Fitting a nanobody to a PTS EIIB domain

This site asks a binder to handle two kinds of chemistry at once: a helical face with exposed hydrophobic side chains, and neighbouring loops that present arginine, histidine and backbone polar groups. Burying the first is generally favorable, while burying the second has a cost unless hydrogen bonds or opposite charges replace the lost water.

The target is a PTS EIIB type-4 domain-containing protein from Bacillota, possibly just one domain of it: MKARIELTRIDNRLVHGQVGLTWGSTLNIDTIVVVDNLTAASSFAQKLMQSVASAASRQIRFYTVHDFIRAYNDNTSHQKLFVVVQSPHEARLLVEAGIELKRVNVGNMHYEKGRVAFNRKVYLTQLDIEDINYMISQGTEVFYQDVPGSAVEKFSELDYETMKRRR

The starting binder is a 121-residue nanobody: QVQLQESGGGLVQPGGSLRLSCAASGRIDDDNIVSWFRQAPGKEREFVAVAFLEDGFTFYADSVQGRFTVSRDDAKNTVYLQMNSLKPEDTAVYYCAIFDIYRVSRGPDYWGQGTQVTVSA

The two are predicted to dock like this:
């Protein structure tokens, strides 16, 4: 018996700002789980995100990708989890490890030079696109939605060069 | 390319107040987090306060909660730390730092030079 992953959200900010925490309320979850190798090694980043979560009365835990896979596979709890990752790659690694992600929410993915726009809030590298396409190929529903109740844009297979030309 | 300059430190008696300033030479915006740290002699640098520039959310270390307040003057590109009810334990060099909100785990992009605060009778 395993914990339930109610949603996995990709957000380059992880747990910053109020938008990420709004999802926790809507989903009726027990614990926010940040799966990010650098955050798991950074006491300051954890303290910052813990302070944001505590202000919203939310429990939060931090794992490397490897440690989360191990803990999830060994867990007999019935907790409802909201998983937050920084990029599509962390979510892909969970799927590759056999963790079922029914839905992956693409949140904020900020502009940087060389990224191609999916929409006004989501900019993707070629590697991001490859990881998203992999998850789609494994049956994961991948979708953009900024906040609960806002418009949903579902992902189908992406092509970096096609998106780059649309500029 | 942002340079940070703290000022406003000094010697003050217990129970007194000081206001520190952190002036930035370059534009800081919604993609930044501004934080205050301090370091007492022989101790590690510790977190004091943080302000998210995106929405103005702030929070403080337990040891300063209720006594210190972060504020911002966008026109002057300056962040302030108001320190009230100062105690000898607040004696330290105070630093401001800027983080990129997308890369907090990598540490701050910029540190100031520090300003000394000394609280003694």
């Amino acid at each position: 018996m395993k914990a339930r992953i109610e949603l996995t959200r990709i957000d380059n900010r992880l747990v910053h700002g109020q938008v990420g925490l709004t999802w926790g309320s809507t989903l009726n979850i027990d614990t926010i789980v940040v799966v990010d190798n650098l955050t798991a090694a950074s006491s300051f980043a954890q303290k910052l995100m813990q302070s944001v979560a505590s202000a919203a009365s939310r429990q939060i835990r931090f794992y490397t990708v490897h440690d989360f896979i191990r803990a999830y596979n060994d867990n007999t709890s019935h907790q409802k989890l909201f998983v937050v990752v920084q990029s599509p790659h962390e979510a892909r690694l969970l799927v590759e490890a056999g963790i079922e992600l029914k839905r992956v929410n693409v949140g904020n993915m900020h502009y940087e030079k060389g990224r191609v726009a999916f929409n006004r809030k989501v900019y993707l590298t070629q590697l991001d696109i490859e990881d998203i396409n992999y998850m789609i190929s494994q049956g994961t529903e991948v979708f953009y939605q900024d906040v609960p109740g806002s418009a949903v844009e579902k992902f189908s297979e992406l092509d970096y060069e096609t998106m780059k030309r649309r500029r | 390319q942002v340079q940070l300059q703290e000022s406003g430190g000094g010697l003050v008696q217990p129970g007194g107040s000081l206001r520190l300033s952190c002036a930035a030479s370059g534009r800081i915006d919604d993609d930044n987090i501004v934080s205050w740290f301090r370091q007492a002699p022989g101790k590690e640098r510790e977190f004091v306060a943080v302000a998210f520039l995106e929405d103005g959310f702030t929070f403080y270390a337990d040891s300063v909660q209720g006594r210190f307040t972060v504020s911002r003057d966008d026109a002057k590109n300056t962040v302030y730390l108001q320190m009230n009810s100062l105690k000898p334990e607040d004696t330290a060099v105070y630093y401001c730092a800027i983080f990129d909100i997308y890369r907090v785990s990598r540490g701050p992009d910029y540190w100031g030079q520090g300003t000394q605060v000394t609280v003694s009778a």

All structures and binding effects here come from computation, and none has been measured. Residues are numbered sequentially along each chain, without an antibody numbering scheme. Each step mutates the current lead, the best design so far, and is compared with it.

Step 1. F52L/Y102K replaces two aromatic residues. In CDR2, F52 rests against target H16, L48 and V52. In CDR3, Y102 touches target N12, R13 and H110, and its backbone hydrogen-bonds to target Q86. This variant is predicted to bind the target worse. L52 reaches only target L48, and K102 loses target R13 while keeping the other contacts. Leucine may be too small to span loop and helix, but the two effects cannot be separated. The starting design remains the lead.

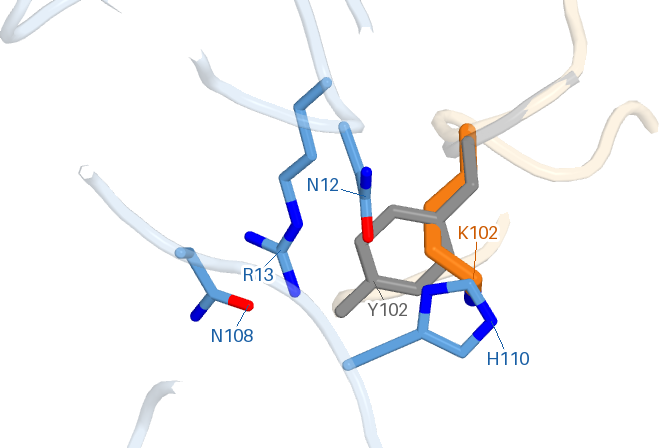
Close-up of Y102K with target N12, R13, N108 and H110, showing the old side chain in gray, the new one in orange and target residues in blue. Dashes in these pictures mark polar contacts in a single prediction; the text follows the consensus of the predictions, so the two can differ.

Step 2. I101H/V104L alters CDR3, where I101 touches target R13 and H16, and V104 sits against target F44, A45 and L48. Predicted affinity goes down. H101 keeps only target R13, L104 keeps only target L48, and the binder's F52 slips off target H16 and V52. The compact, beta-branched originals may simply fit better. Neither mutation is kept.

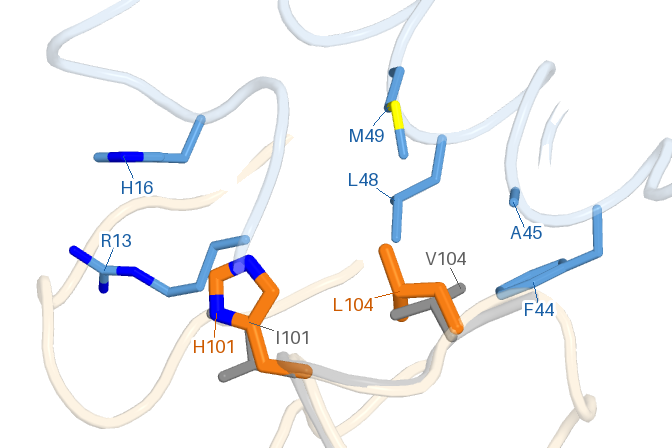
Close-up of V104L and I101H with target R13, H16, F44, A45, L48 and M49.

Step 3. Y102L/S105T changes the tyrosine beside target N12, R13 and H110, and a CDR3 serine that touches target L38. The variant probably binds less strongly, according to the prediction. L102 keeps those neighbours but loses the backbone hydrogen bond to target Q86, while T105 adds a contact with target S42. A shift in the loop could be responsible, though either mutation might cause it. Both are dropped.

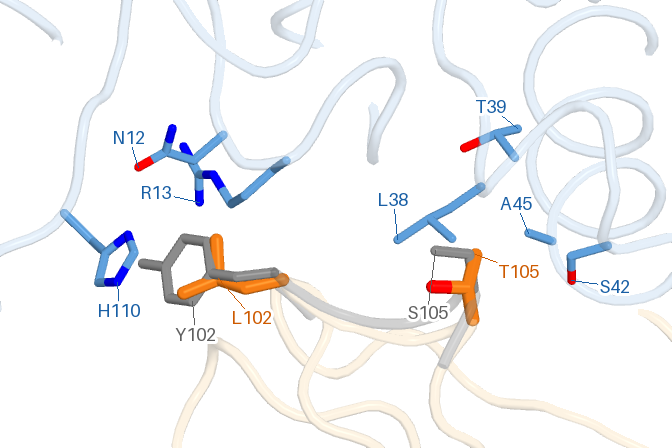
Close-up of Y102L and S105T with target N12, R13, L38, T39, S42, A45 and H110.

Step 4. D100N removes a negative charge from a CDR3 residue with no lasting target contact. In a word, the prediction is better. N100 makes no lasting contact either, but the interface rearranges. Framework R45 gains a backbone hydrogen bond to target K47, framework F47 reaches target S51, and CDR2's F59 reaches target G17. Some CDR3 contacts go, including the salt bridge from R103 to target E112. The effect is presumably indirect, perhaps through loop shape or charge. This becomes the current lead.

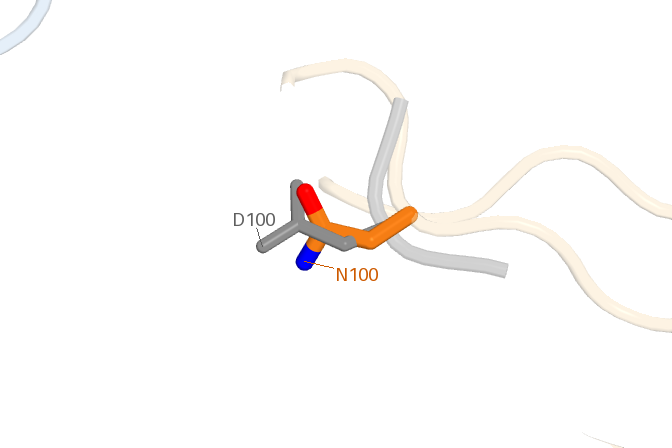
Close-up of D100N, with no target residue near enough to be drawn.

Step 5. Y102M puts a flexible, nonpolar chain in place of the ring that touches target N12, R13 and H110. Computed binding is much weaker. M102 keeps all of these neighbours and the backbone bond to target Q86, so local contacts do not explain the drop. Farther away, the contacts just gained by the binder's R45, F47 and F59 disappear. The lead keeps Y102.

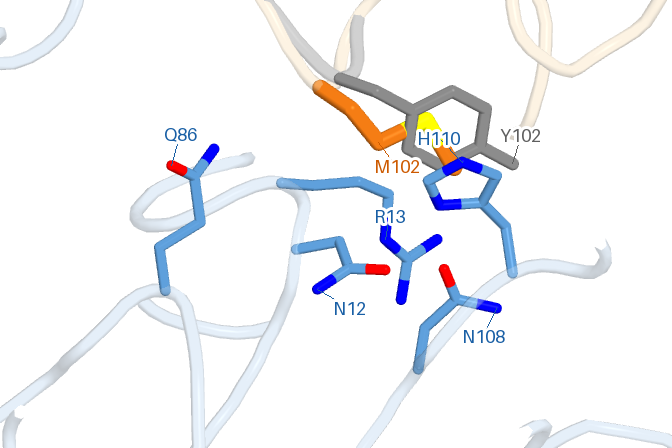
Close-up of Y102M with target N12, R13, Q86, N108 and H110.

Step 6. F99M replaces a CDR3 ring that lies across target F44 and L48. Here the modelled binding turns out far worse. M99 holds target F44 but loses L48, and the gains from step 4 vanish again despite new contacts from the binder's F57 and V104. A broad, rigid ring likely covers this hydrophobic patch better than an aliphatic chain does. F99 stays.

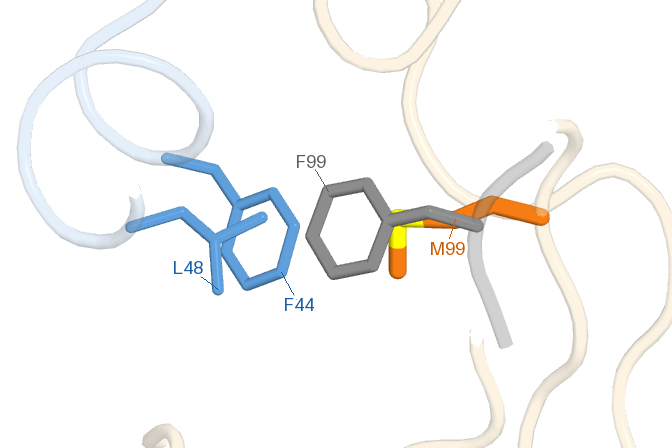
Close-up of F99M with target F44 and L48.

Step 7. F52Y/R106Q adds a hydroxyl to the ring against target H16, L48 and V52, and neutralizes a CDR3 arginine that has no persistent contact. Predicted affinity goes up. Y52 touches target H16, G17 and V52, while Q106 only grazes target L38. The binder's F37 now reaches target L48, and its D55 reaches target Q18. Tyrosine may suit the border between nonpolar helix and polar loop, although this step cannot divide the credit. Both mutations join the lead.

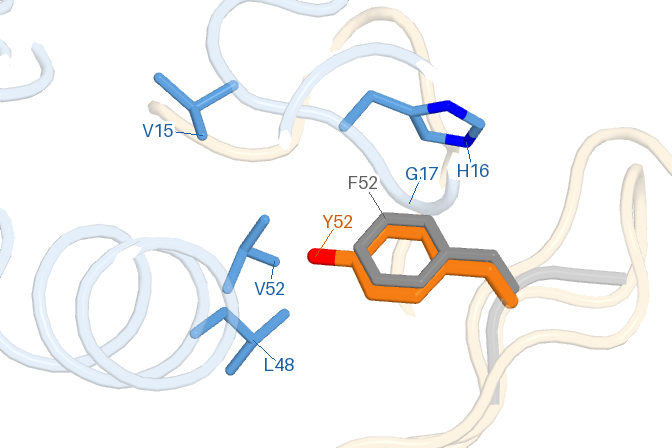
Close-up of F52Y with target V15, H16, G17, L48 and V52.

Step 8. S105F puts a large ring where serine now touches target L38 and T39. The variant is expected to bind much less strongly. F105 keeps target L38 but loses T39, and distant contacts go too, including that of the binder's Y52 with target G17. The ring is probably too bulky to let the binder settle as before. S105 is retained.

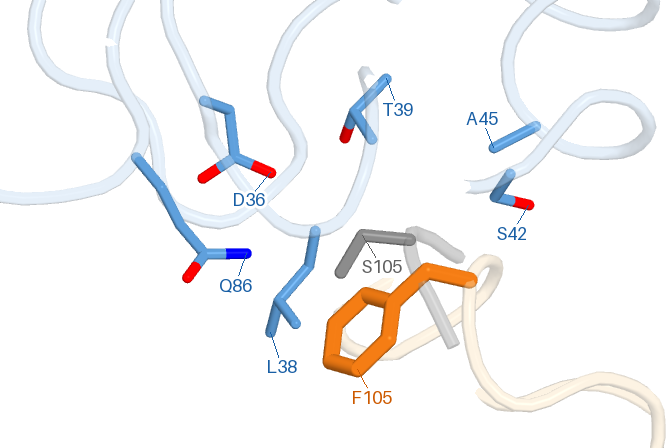
Close-up of S105F with target D36, L38, T39, S42, A45 and Q86.

Step 9. V104N swaps a valine resting on target A45 for a polar amide. The short verdict from the model is far worse. N104 hydrogen-bonds to the backbone of target R13 but leaves target A45, and framework F37 and F47 both lose target L48. One new hydrogen bond apparently cannot repay the disturbed hydrophobic packing. The lead is unchanged.

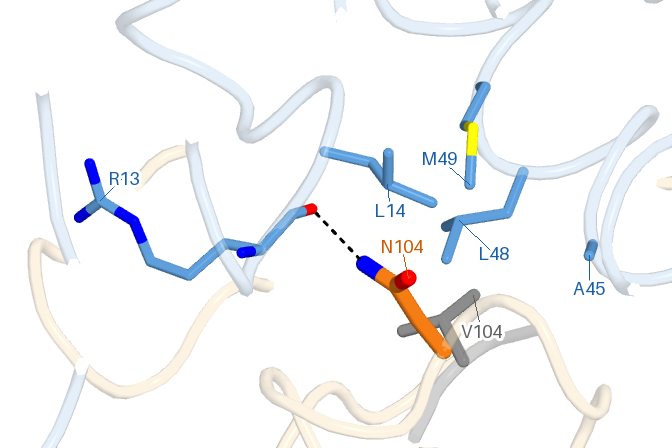
Close-up of V104N with target R13, L14, A45, L48 and M49.

Step 10. E54D/F99L shortens the CDR2 glutamate that forms a salt bridge with target R13 and a hydrogen bond with target H16, and replaces the ring over target F44 and L48. The computation gives much weaker binding. D54 keeps the salt bridge but loses the hydrogen bond, plausibly for lack of reach. L99 loses target L48, just as methionine did. Either loss could contribute, and both mutations are discarded.

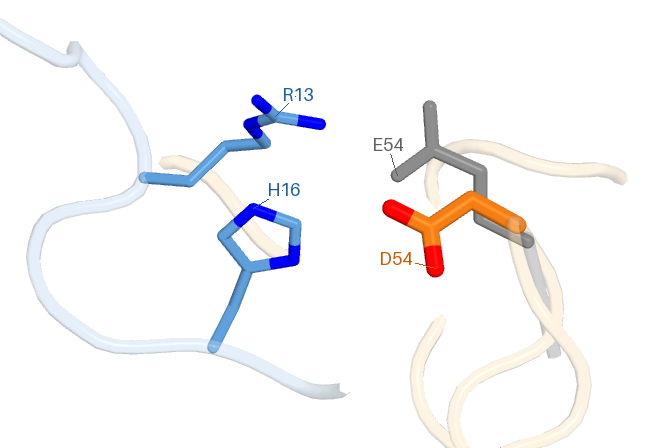
Close-up of E54D with target R13 and H16.

Step 11. F57S removes a CDR2 ring that now leans on target Q18 and L21. This variant is predicted to bind the target better. S57 gives up target L21 but stays against target Q18 and hydrogen-bonds to its backbone. A small hydroxyl group probably serves this exposed backbone better than a nonpolar ring can. The variant becomes the current lead.

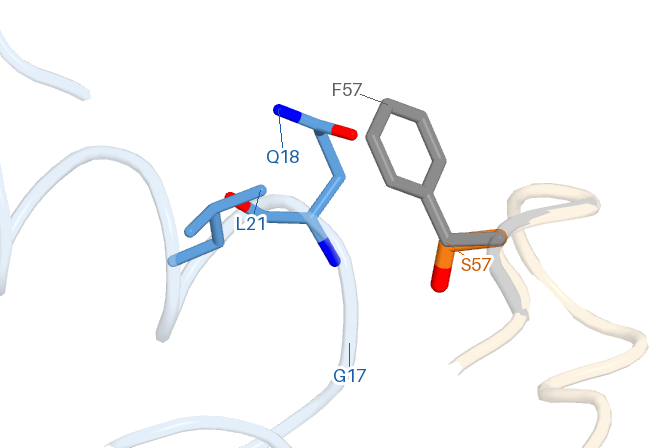
Close-up of F57S with target G17, Q18 and L21.

Step 12. F59S makes the same exchange farther along CDR2, where the ring spans target G17, L21, S51, V52 and A55. Predicted affinity falls. S59 hydrogen-bonds to target S51 but loses the rest of that surface, and the binder's E54 loses its bond to target H16. Unlike position 57, this position covers a wide, largely nonpolar patch, which serine is likely too small to fill. F59 stays.

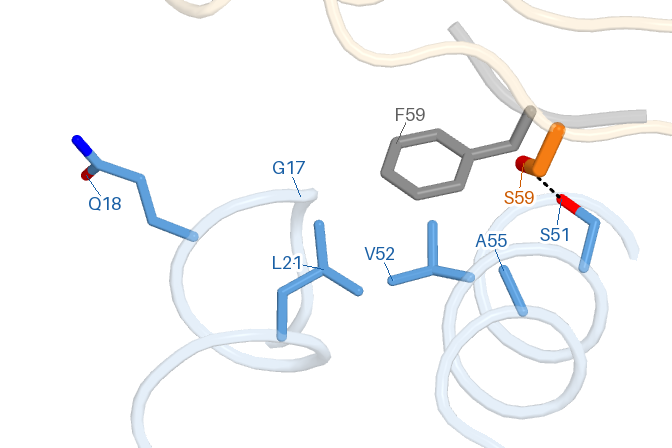
Close-up of F59S with target G17, Q18, L21, S51, V52 and A55.

Step 13. Y52F takes the hydroxyl back off the ring that touches target H16, G17 and V52. In the model, the variant binds less strongly. F52 has the same neighbours, but the binder's E54 loses its bond to target H16, and its I33 and F37 lose target L48. This single reversal supports a contribution from tyrosine in step 7, perhaps by positioning nearby residues, since no direct hydrogen bond from it appears. Y52 is kept.

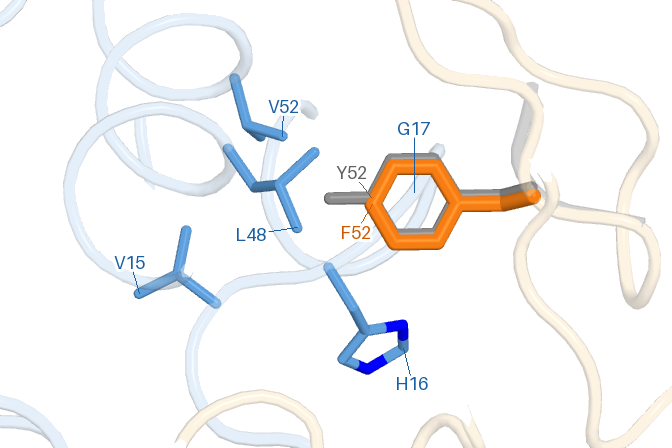
Close-up of Y52F with target V15, H16, G17, L48 and V52.

Step 14. Y102K now appears alone, in a lead whose tyrosine touches target R13 and H110. The word for this prediction is neutral. K102 keeps target H110 and loses R13, so the ring seems dispensable in this background. That casts suspicion on F52L in step 1, although the lead has changed since then. With no gain, Y102 remains.

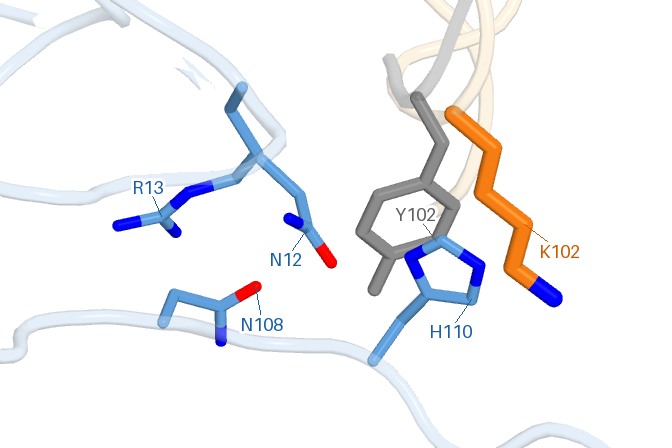
Close-up of Y102K with target N12, R13, N108 and H110.

Step 15. S35T/E54L enlarges a CDR1 serine that only brushes target L48, and replaces the glutamate paired with target R13 and H16. Computed binding weakens sharply. T35 still just brushes target L48, while L54 makes neither polar bond and merely skims target R13. Leaving the arginine without its acidic partner is the likelier cause, but the pair does not isolate it. Neither is carried forward.

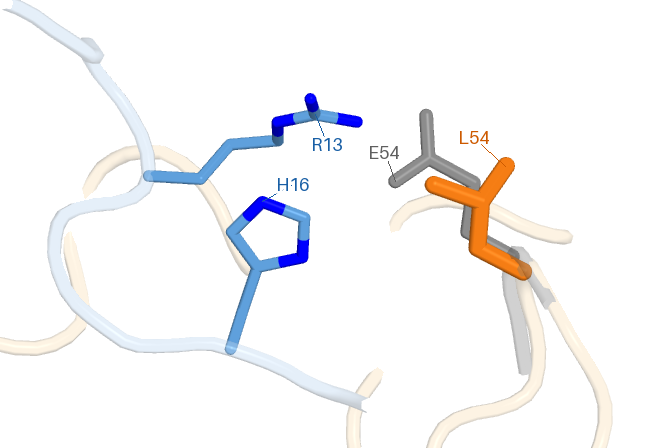
Close-up of E54L with target R13 and H16.

Step 16. F59H/S105F changes the ring spanning target G17, L21, S51, V52 and A55, along with the serine beside target L38 and T39. The result is far worse predicted binding. H59 holds only target S51 and V52. F105 again loses target T39, though it gains a backbone hydrogen bond to target S42. S105F was already costly alone, so histidine's share is uncertain. The lead stands.

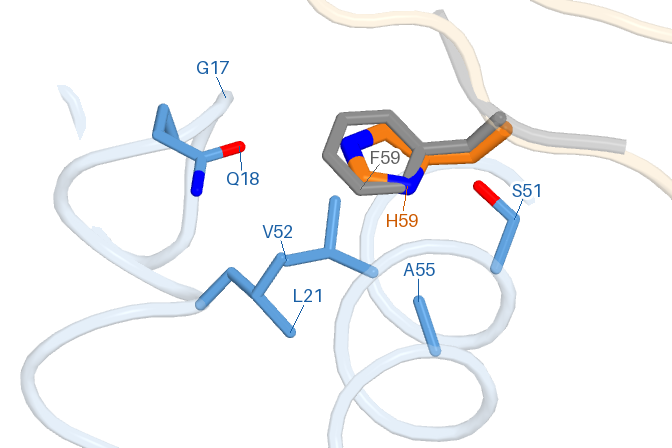
Close-up of F59H with target G17, Q18, L21, S51, V52 and A55.

Step 17. Y102R puts arginine in place of the tyrosine against target R13 and H110. Predicted affinity stays about level. R102 leaves target R13, keeps H110 and hydrogen-bonds to the backbone of target Y111, so gains and losses may cancel. Both long basic residues are tolerated in this lead, whereas methionine fared badly in an earlier one, a difference the contacts leave unexplained. Y102 stays.

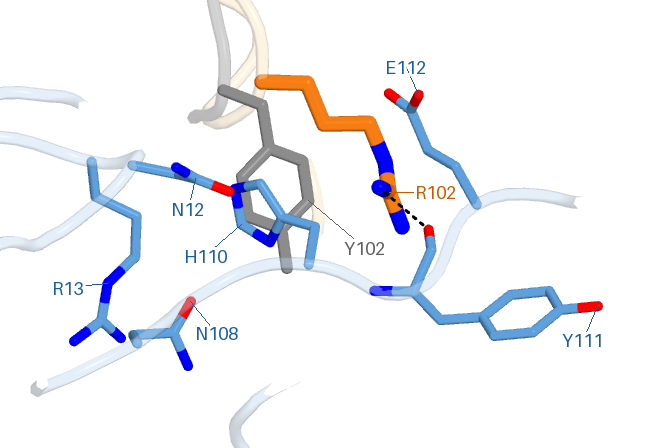
Close-up of Y102R with target N12, R13, N108, H110, Y111 and E112.

Step 18. S35L/G107S enlarges the CDR1 serine at the edge of target L48 and a CDR3 glycine that lightly touches target S42. The variant is expected to bind far less strongly. L35 reaches target F44, while S107 has no lasting contact. The binder's E54 and S57 lose their hydrogen bonds to target H16 and Q18. Crowding at 35 or lost flexibility at 107 could each shift the binder, and neither mutation is kept.

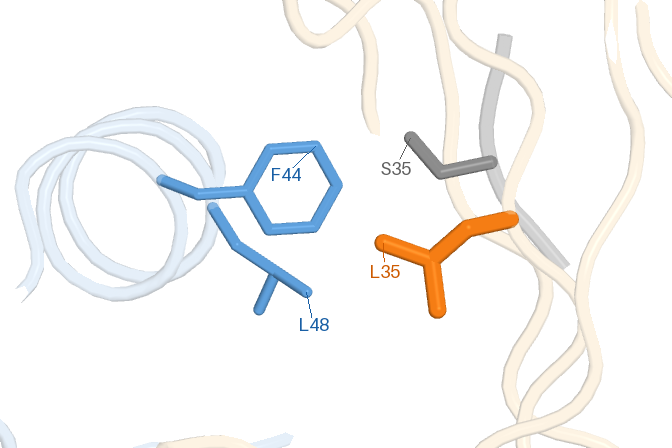
Close-up of S35L with target F44 and L48.

The best design overall is the lead from step 11, carrying F52Y/F57S/D100N/R106Q. It is predicted to bind far better than the start, and its interface is modelled with confidence.

Its sequence is: QVQLQESGGGLVQPGGSLRLSCAASGRIDDDNIVSWFRQAPGKEREFVAVAYLEDGSTFYADSVQGRFTVSRDDAKNTVYLQMNSLKPEDTAVYYCAIFNIYRVSQGPDYWGQGTQVTVSA

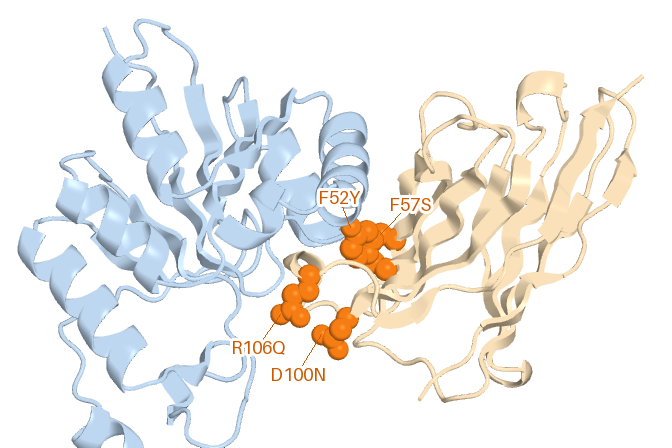
The whole final complex, with the target in pale blue, the binder in pale orange and the side chains that differ from the start as orange spheres.

The predictions favor a binder that covers target F44 and L48 with hydrophobic side chains. Framework F37, F47 and W111, together with I33, V50, F99 and P108, share this job, and position 99 does best as phenylalanine. Beside that core, they favor phenylalanine at 59 over target L21, V52 and A55, valine at 104 against target A45, and serine at 105 beside target L38 and T39.

Toward the polar loop, they favor tyrosine at 52 against target H16 and G17, glutamate at 54 to reach both target R13 and H16, and serine at 57 for the backbone of target Q18. Asparagine is preferred to aspartate at 100, while Q106 is carried along without separate evidence. Position 102, beside target H110, accepts tyrosine, lysine or arginine.

The predictions argue against replacing the ring at 59 with serine, methionine at 99 or 102, a polar amide at 104 and a bulky ring at 105. On the weaker evidence of paired mutations, they also discourage shortening or neutralizing E54 and enlarging S35 or G107.